User: What chemical problem does this site pose for a binder? The target is the autoproteolytic subunit of translesion error-prone DNA polymerase V from a Marinimicrobia bacterium, and the design is a 78-residue minibinder.

Target sequence: MQLKSPKPYLPKIMAGFPSPAEDFTELSISLDQALVKNPPATFMAYAEGESMIDIGIHHGDIVIVDRSLTPCNGDIIVAVLEGGFLIKQFSKTKTHIRLIPHNSKYPIIYIKEDSDFQVWGVVVHSIRSYR

Starting binder: SKKERRRRILQMLQVHLQNLQAFFEKAKAAGDKEMIAEVKELLVENMEFFEKQFGGASDDPEEKELEKEMKELLEKLQ

In silico complex, binder last:
């Protein structure tokens, strides 16, 4: 069995004004091949809460998390803070780490040296079901 | 609650361990040394995560069982 396959071709469909649809000939799809770069490091979970709605992550969405990635500034991460999981934008400067919500109703969290904080992984996709 | 939070962390590690076990078996059968090395690296990270969150010794049977399972897989990866 191949553990890595080429990314499948996906046609483009206009969300705004109608345009000619591309032909596609794929008879089946593999979501792993389309979305997952590192399968053994990849984790799926349901998002809870509303702190990230301004980037399109809503309560009940699926997030795809790659645990092999080291977080960079601007990444969306899953982390444990004070024993609880959260999803936030990661921001690190020379002097501190901030966890930034994408919802103005929620505060920025400043991580102190003695905080019980640990990154679980980097969010690489979210999947929203409309049904 | 504190117990609910610990249970969720434990569940996340358990799910990932199950996936790592499956990838190890596939990689071993295929002779895929690169995948075996990657599974080992991820397992070590999970064991470190476990140690930080639970402190090793615990009287919780589920935490003890997870620790045992991770050590057993690590031995197979040696």
């Amino acid at each position: 069995m191949q553990l890595k396959s080429p990314k499948p071709y996906l046609p483009k469909i206009m969300a705004g004004f109608p345009s000619p649809a591309e032909d596609f000939t794929e008879l089946s799809i593999s979501l792993d091949q389309a979305l997952v770069k590192n399968p053994p490091a990849t984790f799926m979970a349901y998002a809870e809460g509303e702190s990230m709605i301004d980037i399109g992550i809503h309560h009940g969405d699926i997030v795809i998390v790659d645990r092999s990635l080291t977080p960079c500034n601007g990444d969306i991460i899953v982390a444990v803070l004070e024993g609880g999981f959260l999803i936030k934008q990661f921001s690190k400067t020379k002097t501190h780490i901030r966890l930034i919500p994408h919802n103005s109703k929620y505060p920025i969290i400043y991580i102190k040296e003695d905080s019980d904080f640990q990154v679980w992984g980097v969010v690489v996709h979210s999947i929203r079901s409309y049904r | 609650s504190k117990k609910e939070r610990r249970r969720r962390i434990l569940q996340m590690l358990q799910v990932h361990l199950q996936n790592l076990q499956a990838f190890f078996e596939k990689a071993k059968a295929a002779g895929d040394k690169e995948m075996i090395a990657e599974v080992k690296e991820l397992l070590v990270e999970n064991m470190e995560f476990f140690e930080k969150q639970f402190g090793g010794a615990s009287d919780d049977p589920e935490e003890k069982e997870l620790e045992k399972e991770m050590k057993e897989l690590l031995e197979k990866l040696q």

Advisor: The binder's two contacting helices must cover nonpolar side chains while satisfying the polar groups among them. The target presents F43, V80, F85 and W120 on strands, P39 and P40 on a helix, and polar partners such as R67 and Q118. All structures here are models, so every effect on binding is computed rather than measured.

User: Binder F23 rests against target P39 and P40. What does F23H do?

Advisor: It is predicted to strengthen binding and becomes the running best. H23 touches the same prolines, and binder N19 gains a hydrogen bond to the backbone of target P39. The smaller, more polar ring may let that neighbor settle into place.

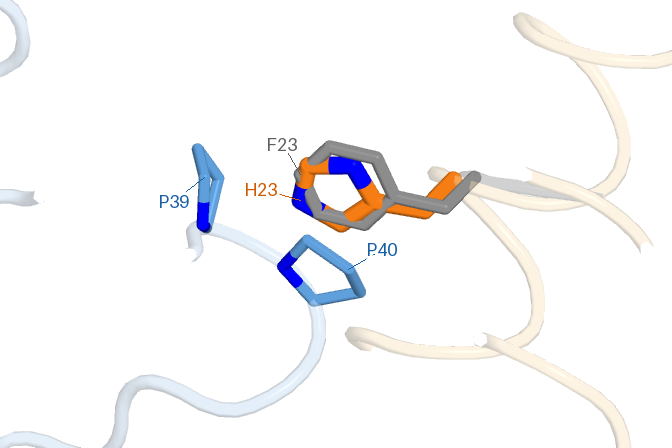
F23H beside target P39 and P40, with the old side chain gray, the new one orange and target residues blue. Dashes in these pictures mark polar contacts in a single prediction; only those that persist from model to model count as bonds in the text.

User: With H23 in place, what about E34G? The binder's glutamate touches target M1.

Advisor: Computed binding is about the same, so the running best stays. G34 has no lasting contact, suggesting that the touch on M1 contributes little.

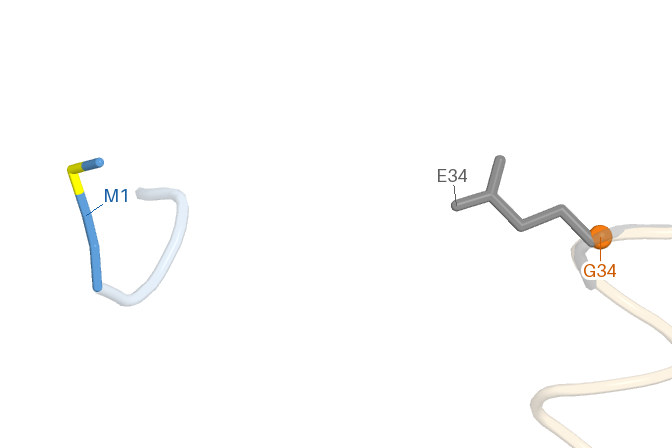
E34G near target M1.

User: Binder K52 hydrogen-bonds to the target's F117 backbone and lies against Q118. How does K52R fare?

Advisor: Predicted affinity hardly moves, and lysine stays. Arginine makes the same contacts, so either long, positive donor seems to serve.

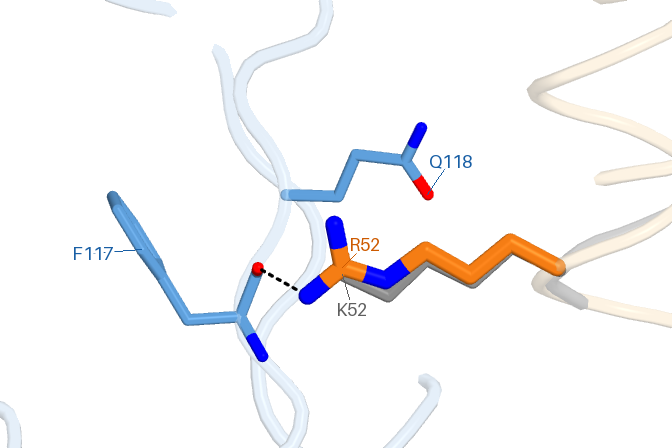
K52R with target F117 and Q118.

User: And Q78N, at the binder's tip, where glutamine has no stable target contact?

Advisor: The model sees no real change, and it is not kept. Asparagine makes no lasting contact either.

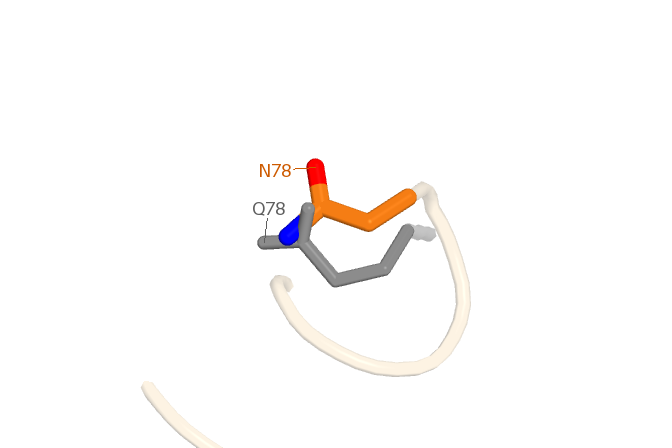
Q78N, with no target residue close enough to show.

User: Consider R5M, N46M and F49L together. Binder R5 hydrogen-bonds to the target's E82 backbone and touches G83, N46 hydrogen-bonds to target R67, and F49 lies against target V80, Q118 and W120.

Advisor: This variant is predicted to weaken binding greatly and is dropped. M5 touches G83 and G84 without the hydrogen bond, M46 leaves R67, and L49 no longer reaches V80. Binder I9 also loses V80, while binder H16 and K52 lose their bonds to the target backbone. Poorer packing and lost polar anchors may both contribute, but no substitution is isolated.

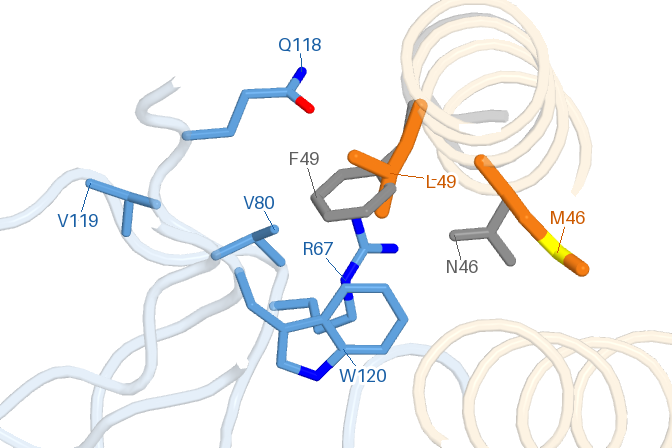
F49L and N46M with target R67, V80, Q118 and W120.

User: What about Q14R, E45D and K52R? Binder Q14 has no stable contact, E45 grazes target R67, and K52 holds target F117 and Q118.

Advisor: Predicted affinity stays level, so none is carried forward. R14 and D45 find no lasting partner and R52 repeats lysine's contacts, leaving the interface much as it was.

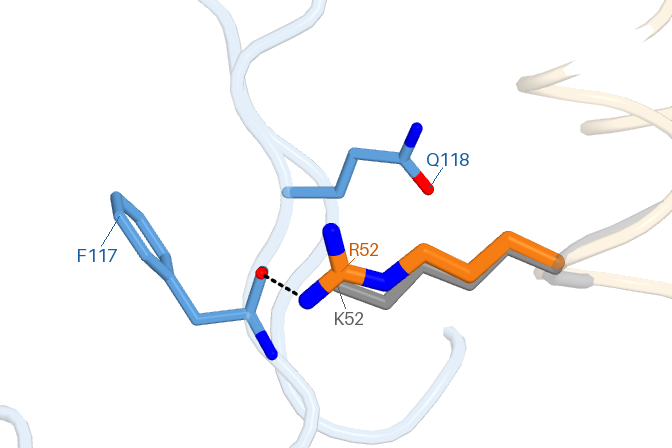
K52R, one of this variant's substitutions, beside target F117 and Q118.

User: Binder N19 hydrogen-bonds to the backbone of target P39 and T42. What happens with N19W?

Advisor: The variant is far less likely to bind, by the model, and is discarded. It has no reliable placement on the target. Tryptophan probably cannot fit where a small amide meets the backbone, or reproduce its hydrogen bonds.

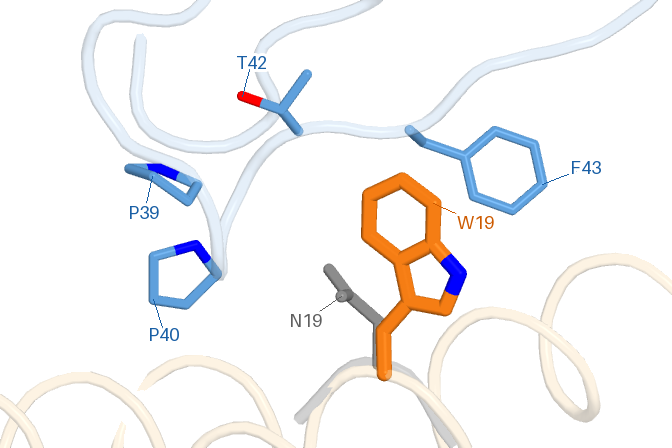
N19W with target P39, P40, T42 and F43.

User: What about F49N alone? The binder's phenylalanine contacts target V80, Q118 and W120.

Advisor: Computed binding goes down sharply, so F49 stays. The model cannot settle on a bound arrangement. A short polar amide presumably leaves the nonpolar surface of V80 and W120 poorly covered.

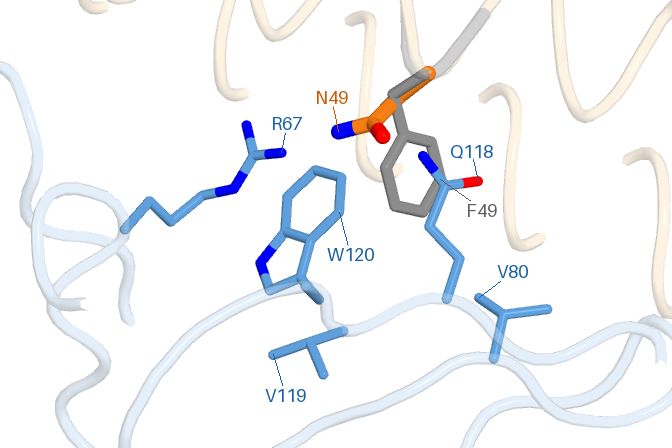
F49N laid onto the earlier design's pose, with target V80, Q118 and W120.

User: Next come I9L, L20I and Q53R. Binder I9 touches target V80, G83 and F85, L20 touches target P40, and Q53 hydrogen-bonds to target Q118.

Advisor: The set is predicted to destabilize the complex severely and is not kept. L9 retains only F85, I20 just brushes P40, and binder K52 loses its bond to target F117. R53 keeps the Q118 bond, touches V80 and adds a salt bridge to target D116. That new charge pair apparently cannot offset the losses, though blame cannot be assigned to one substitution.

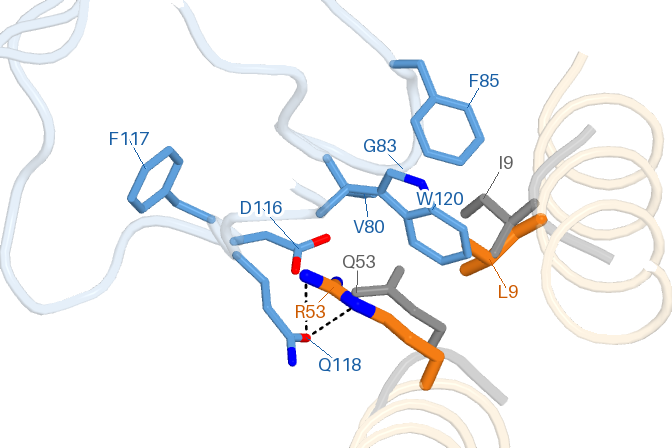
Q53R and I9L with target V80, G83, F85, D116 and Q118.

User: Binder E45 only skims target R67. What does E45D do by itself?

Advisor: Predicted affinity is essentially unchanged, and the running best stands. D45 does form a salt bridge with R67, but water may compete well enough to cancel the benefit.

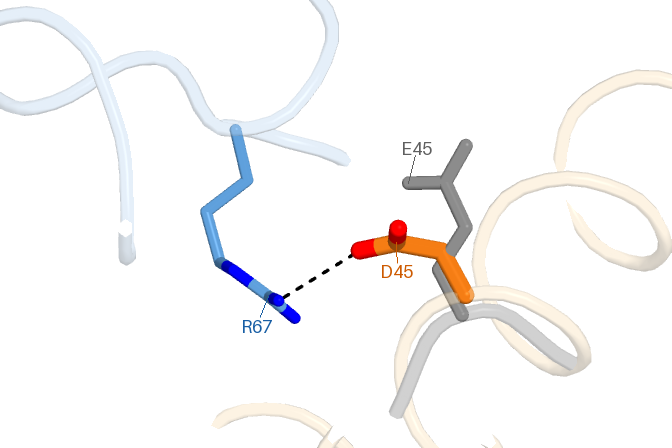
E45D with target R67.

User: And G56S, in a binder loop with no stable target contact?

Advisor: Computed binding holds steady, and glycine stays. Serine finds no target partner either.

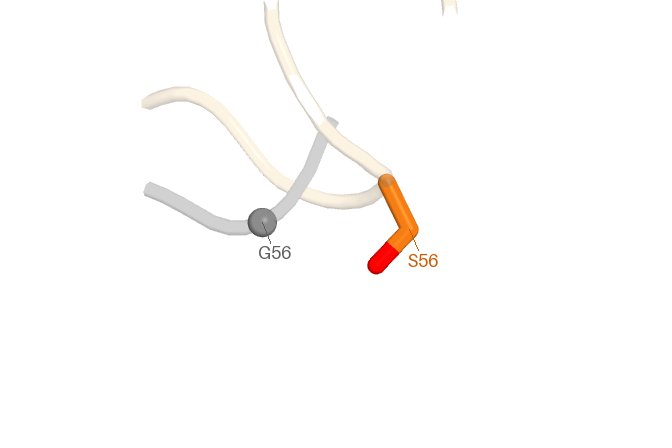
G56S, with the old binder laid onto the new pose and no target residue close enough to show.

User: How about L20V, H23F and Q53N? Binder L20 touches target P40, H23 touches target P39 and P40, and Q53 hydrogen-bonds to target Q118.

Advisor: Predicted affinity falls steeply, and the variant is set aside. V20 loses P40, while F23 and N53 keep their predecessors' partners. Binder K52 again loses its bond to target F117. Undoing the earlier histidine gain and shortening position 20 are plausible costs, but their shares are unknown.

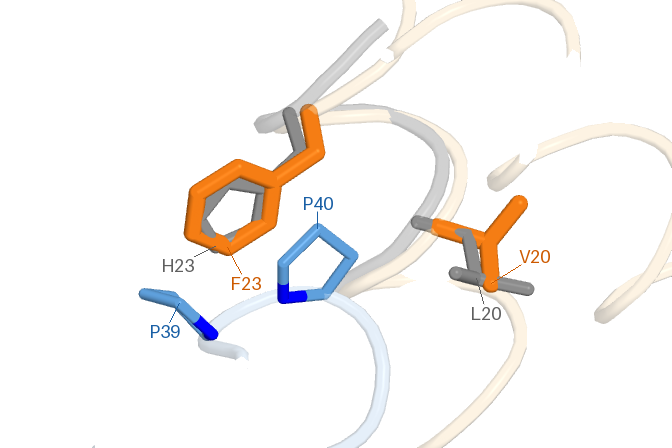
H23F and L20V with target P39 and P40.

User: Take M35E, E38N and E45D. Binder M35 touches target P40, binder E38 hydrogen-bonds to target N38, and binder E45 grazes target R67.

Advisor: Together they are predicted to stabilize the complex, and all enter the running best. E35 still touches P40, the binder's new N38 bonds to the target's N38, and D45 has no lasting contact in this model. Binder V39 now reaches P40 too, so a snugger fit around that proline may explain the gain. E45D was neutral alone, which points tentatively toward the other substitutions.

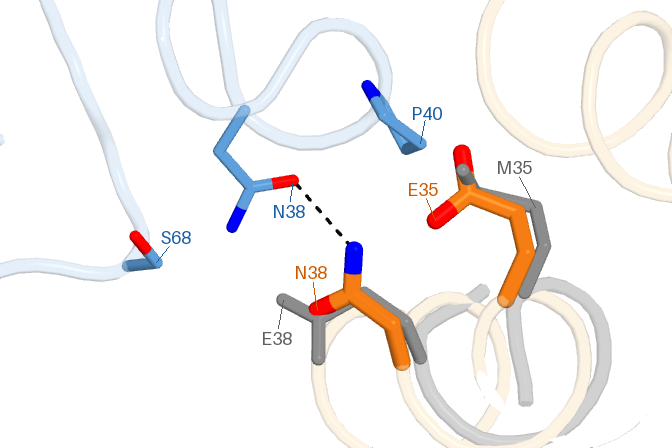
E38N and M35E with target N38, P40 and S68.

User: On that design, what do R5K, V15K and N46A do? Binder R5 bonds to the target's E82 backbone and touches G83, V15 contacts target F43, and N46 bonds to target R67.

Advisor: Computed binding goes up, making this the running best. K5 lies against G83 and G84, K15 just brushes F43, and A46 grazes R67. Binder H16 trades its bond to the target's P40 backbone for contact with W120, and binder D45 forms a salt bridge with R67. The small alanine may give that region room to rearrange, but the credit belongs to the set. The old hydrogen bonds at positions 5 and 46 appear dispensable here.

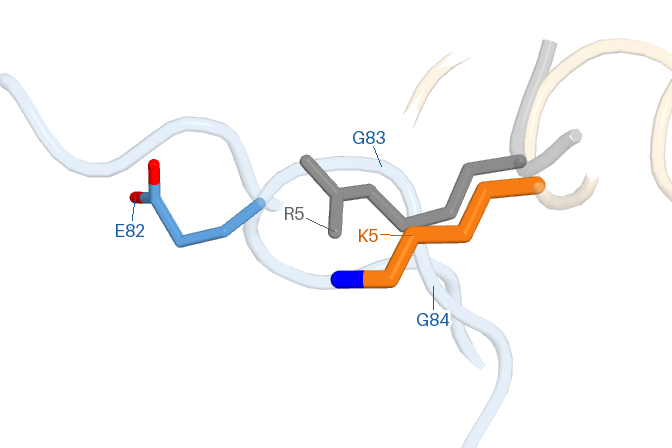
R5K with target E82, G83 and G84.

User: What about E35G, V39I and D45Q? Binder E35 and V39 touch target P40, and D45 pairs with target R67.

Advisor: The variant is about as likely to bind, by the model, and is not adopted. G35 loses P40, I39 keeps it, and Q45 lies along R67 and hydrogen-bonds to its backbone. Either the changes offset one another or these positions are permissive.

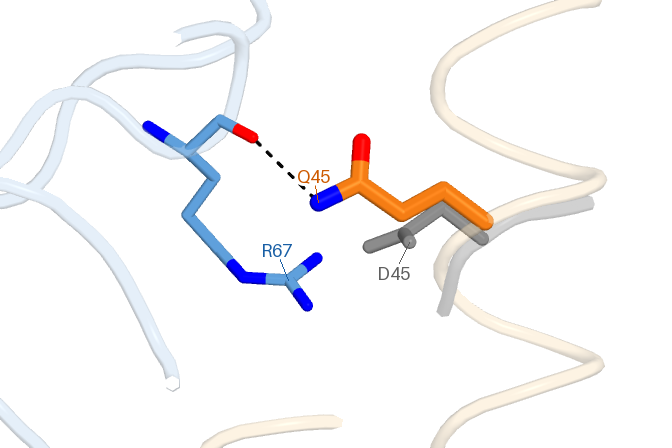
D45Q with target R67.

User: Now M12I, E34Q and F49Y. Binder M12 contacts target F85 and W120, E34 has no stable partner, and F49 contacts target Q118 and W120.

Advisor: This combination is predicted to weaken binding drastically and is dropped. No dependable pose emerges. Branching near the backbone at 12 or an added hydroxyl at 49 could disturb the fit around W120. Both are likelier causes than position 34, where glycine was tolerated.

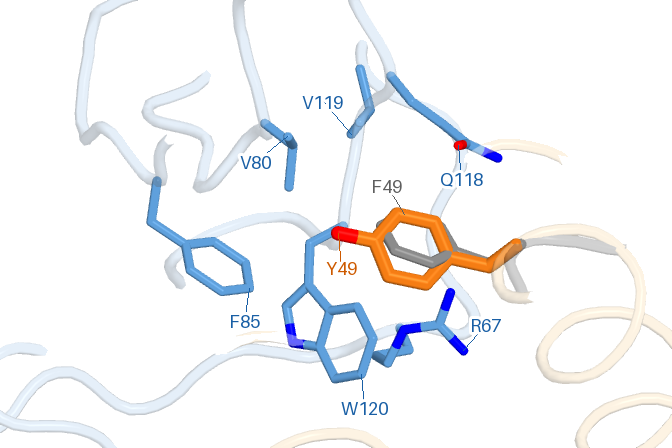
F49Y laid onto the earlier design's pose, with target V80, F85, Q118 and W120.

User: How do L13V, D32T and V39I fare? Binder L13 touches target W120, D32 has no stable contact, and V39 touches target P40.

Advisor: Predicted affinity is little changed, so the running best remains. V13 still reaches W120, I39 still reaches P40, and T32 has no partner. Modest aliphatic swaps seem acceptable at 13 and 39.

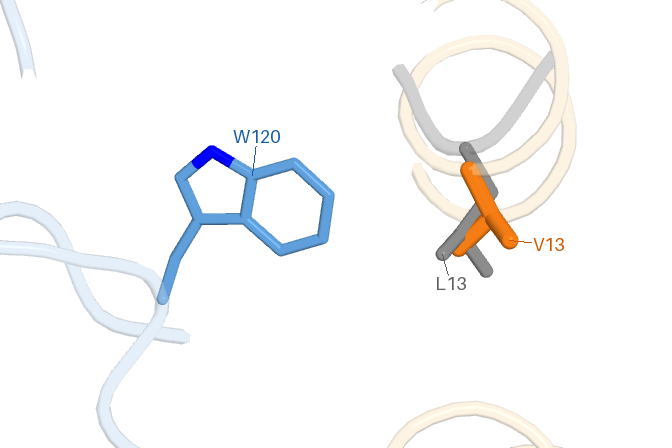
L13V with target W120.

User: Binder M12 lies against target F85 and W120. What does M12F do?

Advisor: Predicted affinity rises, and F12 joins the running best. It contacts target F43 as well as F85 and W120, and binder R8 now leans on F85. A broad, rigid ring probably fills this aromatic patch better than flexible methionine.

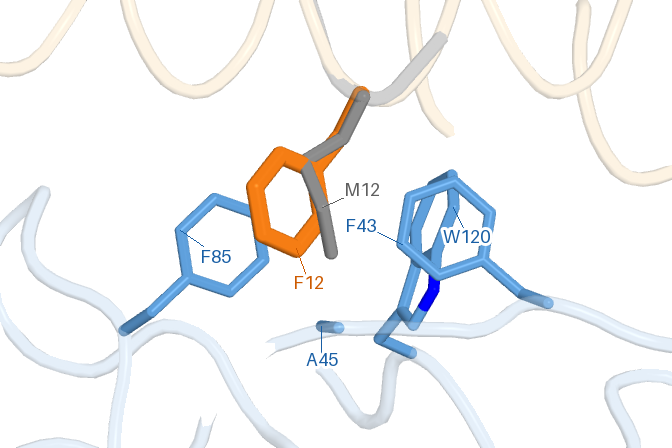
M12F with target F43, A45, F85 and W120.

User: And F12N, L13G and F49Y? Binder F12 contacts target F43, F85 and W120, L13 contacts W120, and F49 contacts target V80, Q118 and W120.

Advisor: The variant is much less likely to bind, by the model, and is discarded. The binder adopts a different pose, with no lasting target contact at any substituted position. Changing so much of the packing around W120 at once probably removes what holds the helices there.

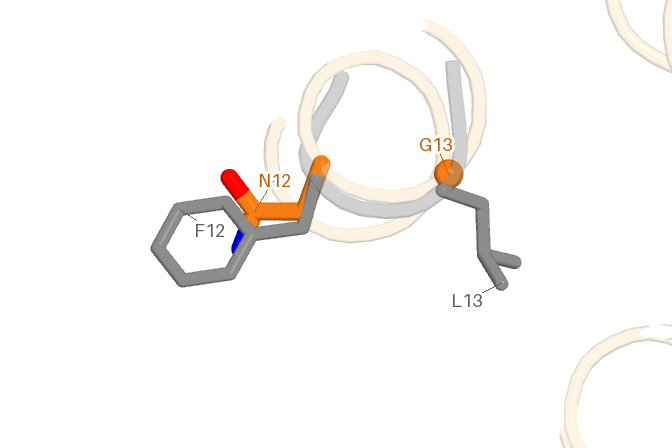
F12N and L13G, with the old binder laid onto the new pose and no target residue close enough to show.

User: Which design is best overall?

Advisor: The M12F variant, which also carries R5K, V15K, F23H, M35E, E38N, E45D and N46A. Its predicted affinity is far above the starting design's, and its interface is modeled with confidence.

Final binder: SKKEKRRRILQFLQKHLQNLQAHFEKAKAAGDKEEIANVKELLVDAMEFFEKQFGGASDDPEEKELEKEMKELLEKLQ

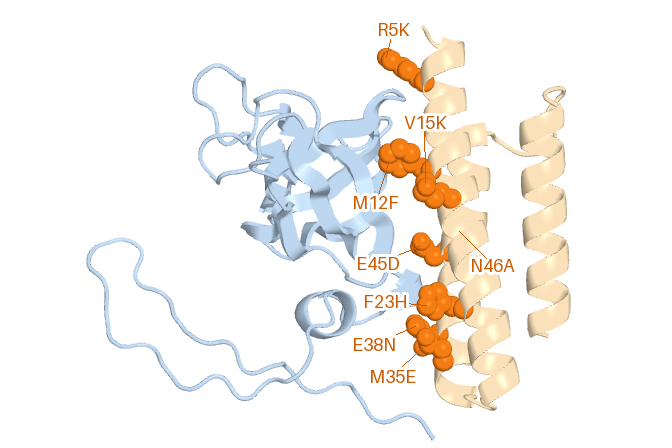
The final complex, with the target pale blue, the binder pale orange and side chains that differ from the start as orange spheres.

User: So what does this target want from a binder?

Advisor: The predictions favor a nonpolar core over target F43, V80, F85 and W120, with phenylalanine at binder positions 12 and 49 and aliphatic support from I9 and position 13. Around target P39 and P40, they favor the binder's small amide N19 for backbone hydrogen bonds, histidine at 23 and, less certainly, leucine at 20.

On the polar side, they favor keeping binder H16 against target R67 and W120, Q53 at target Q118, and lysine or arginine at 52. The bond from 52 to the target's F117 backbone disappears in several variants with much weaker predicted binding. K5, K15, E35, N38, D45 and A46 in the binder are supported only in combination.

The predictions argue against a bulky ring at 19 or a small polar residue at 49. Leucine or tyrosine at 49, isoleucine or asparagine at 12, and beta-branched residues at 20 also look risky, though they appear only alongside other substitutions. Changes away from the interface do little, and an added salt bridge is not enough to raise predicted affinity.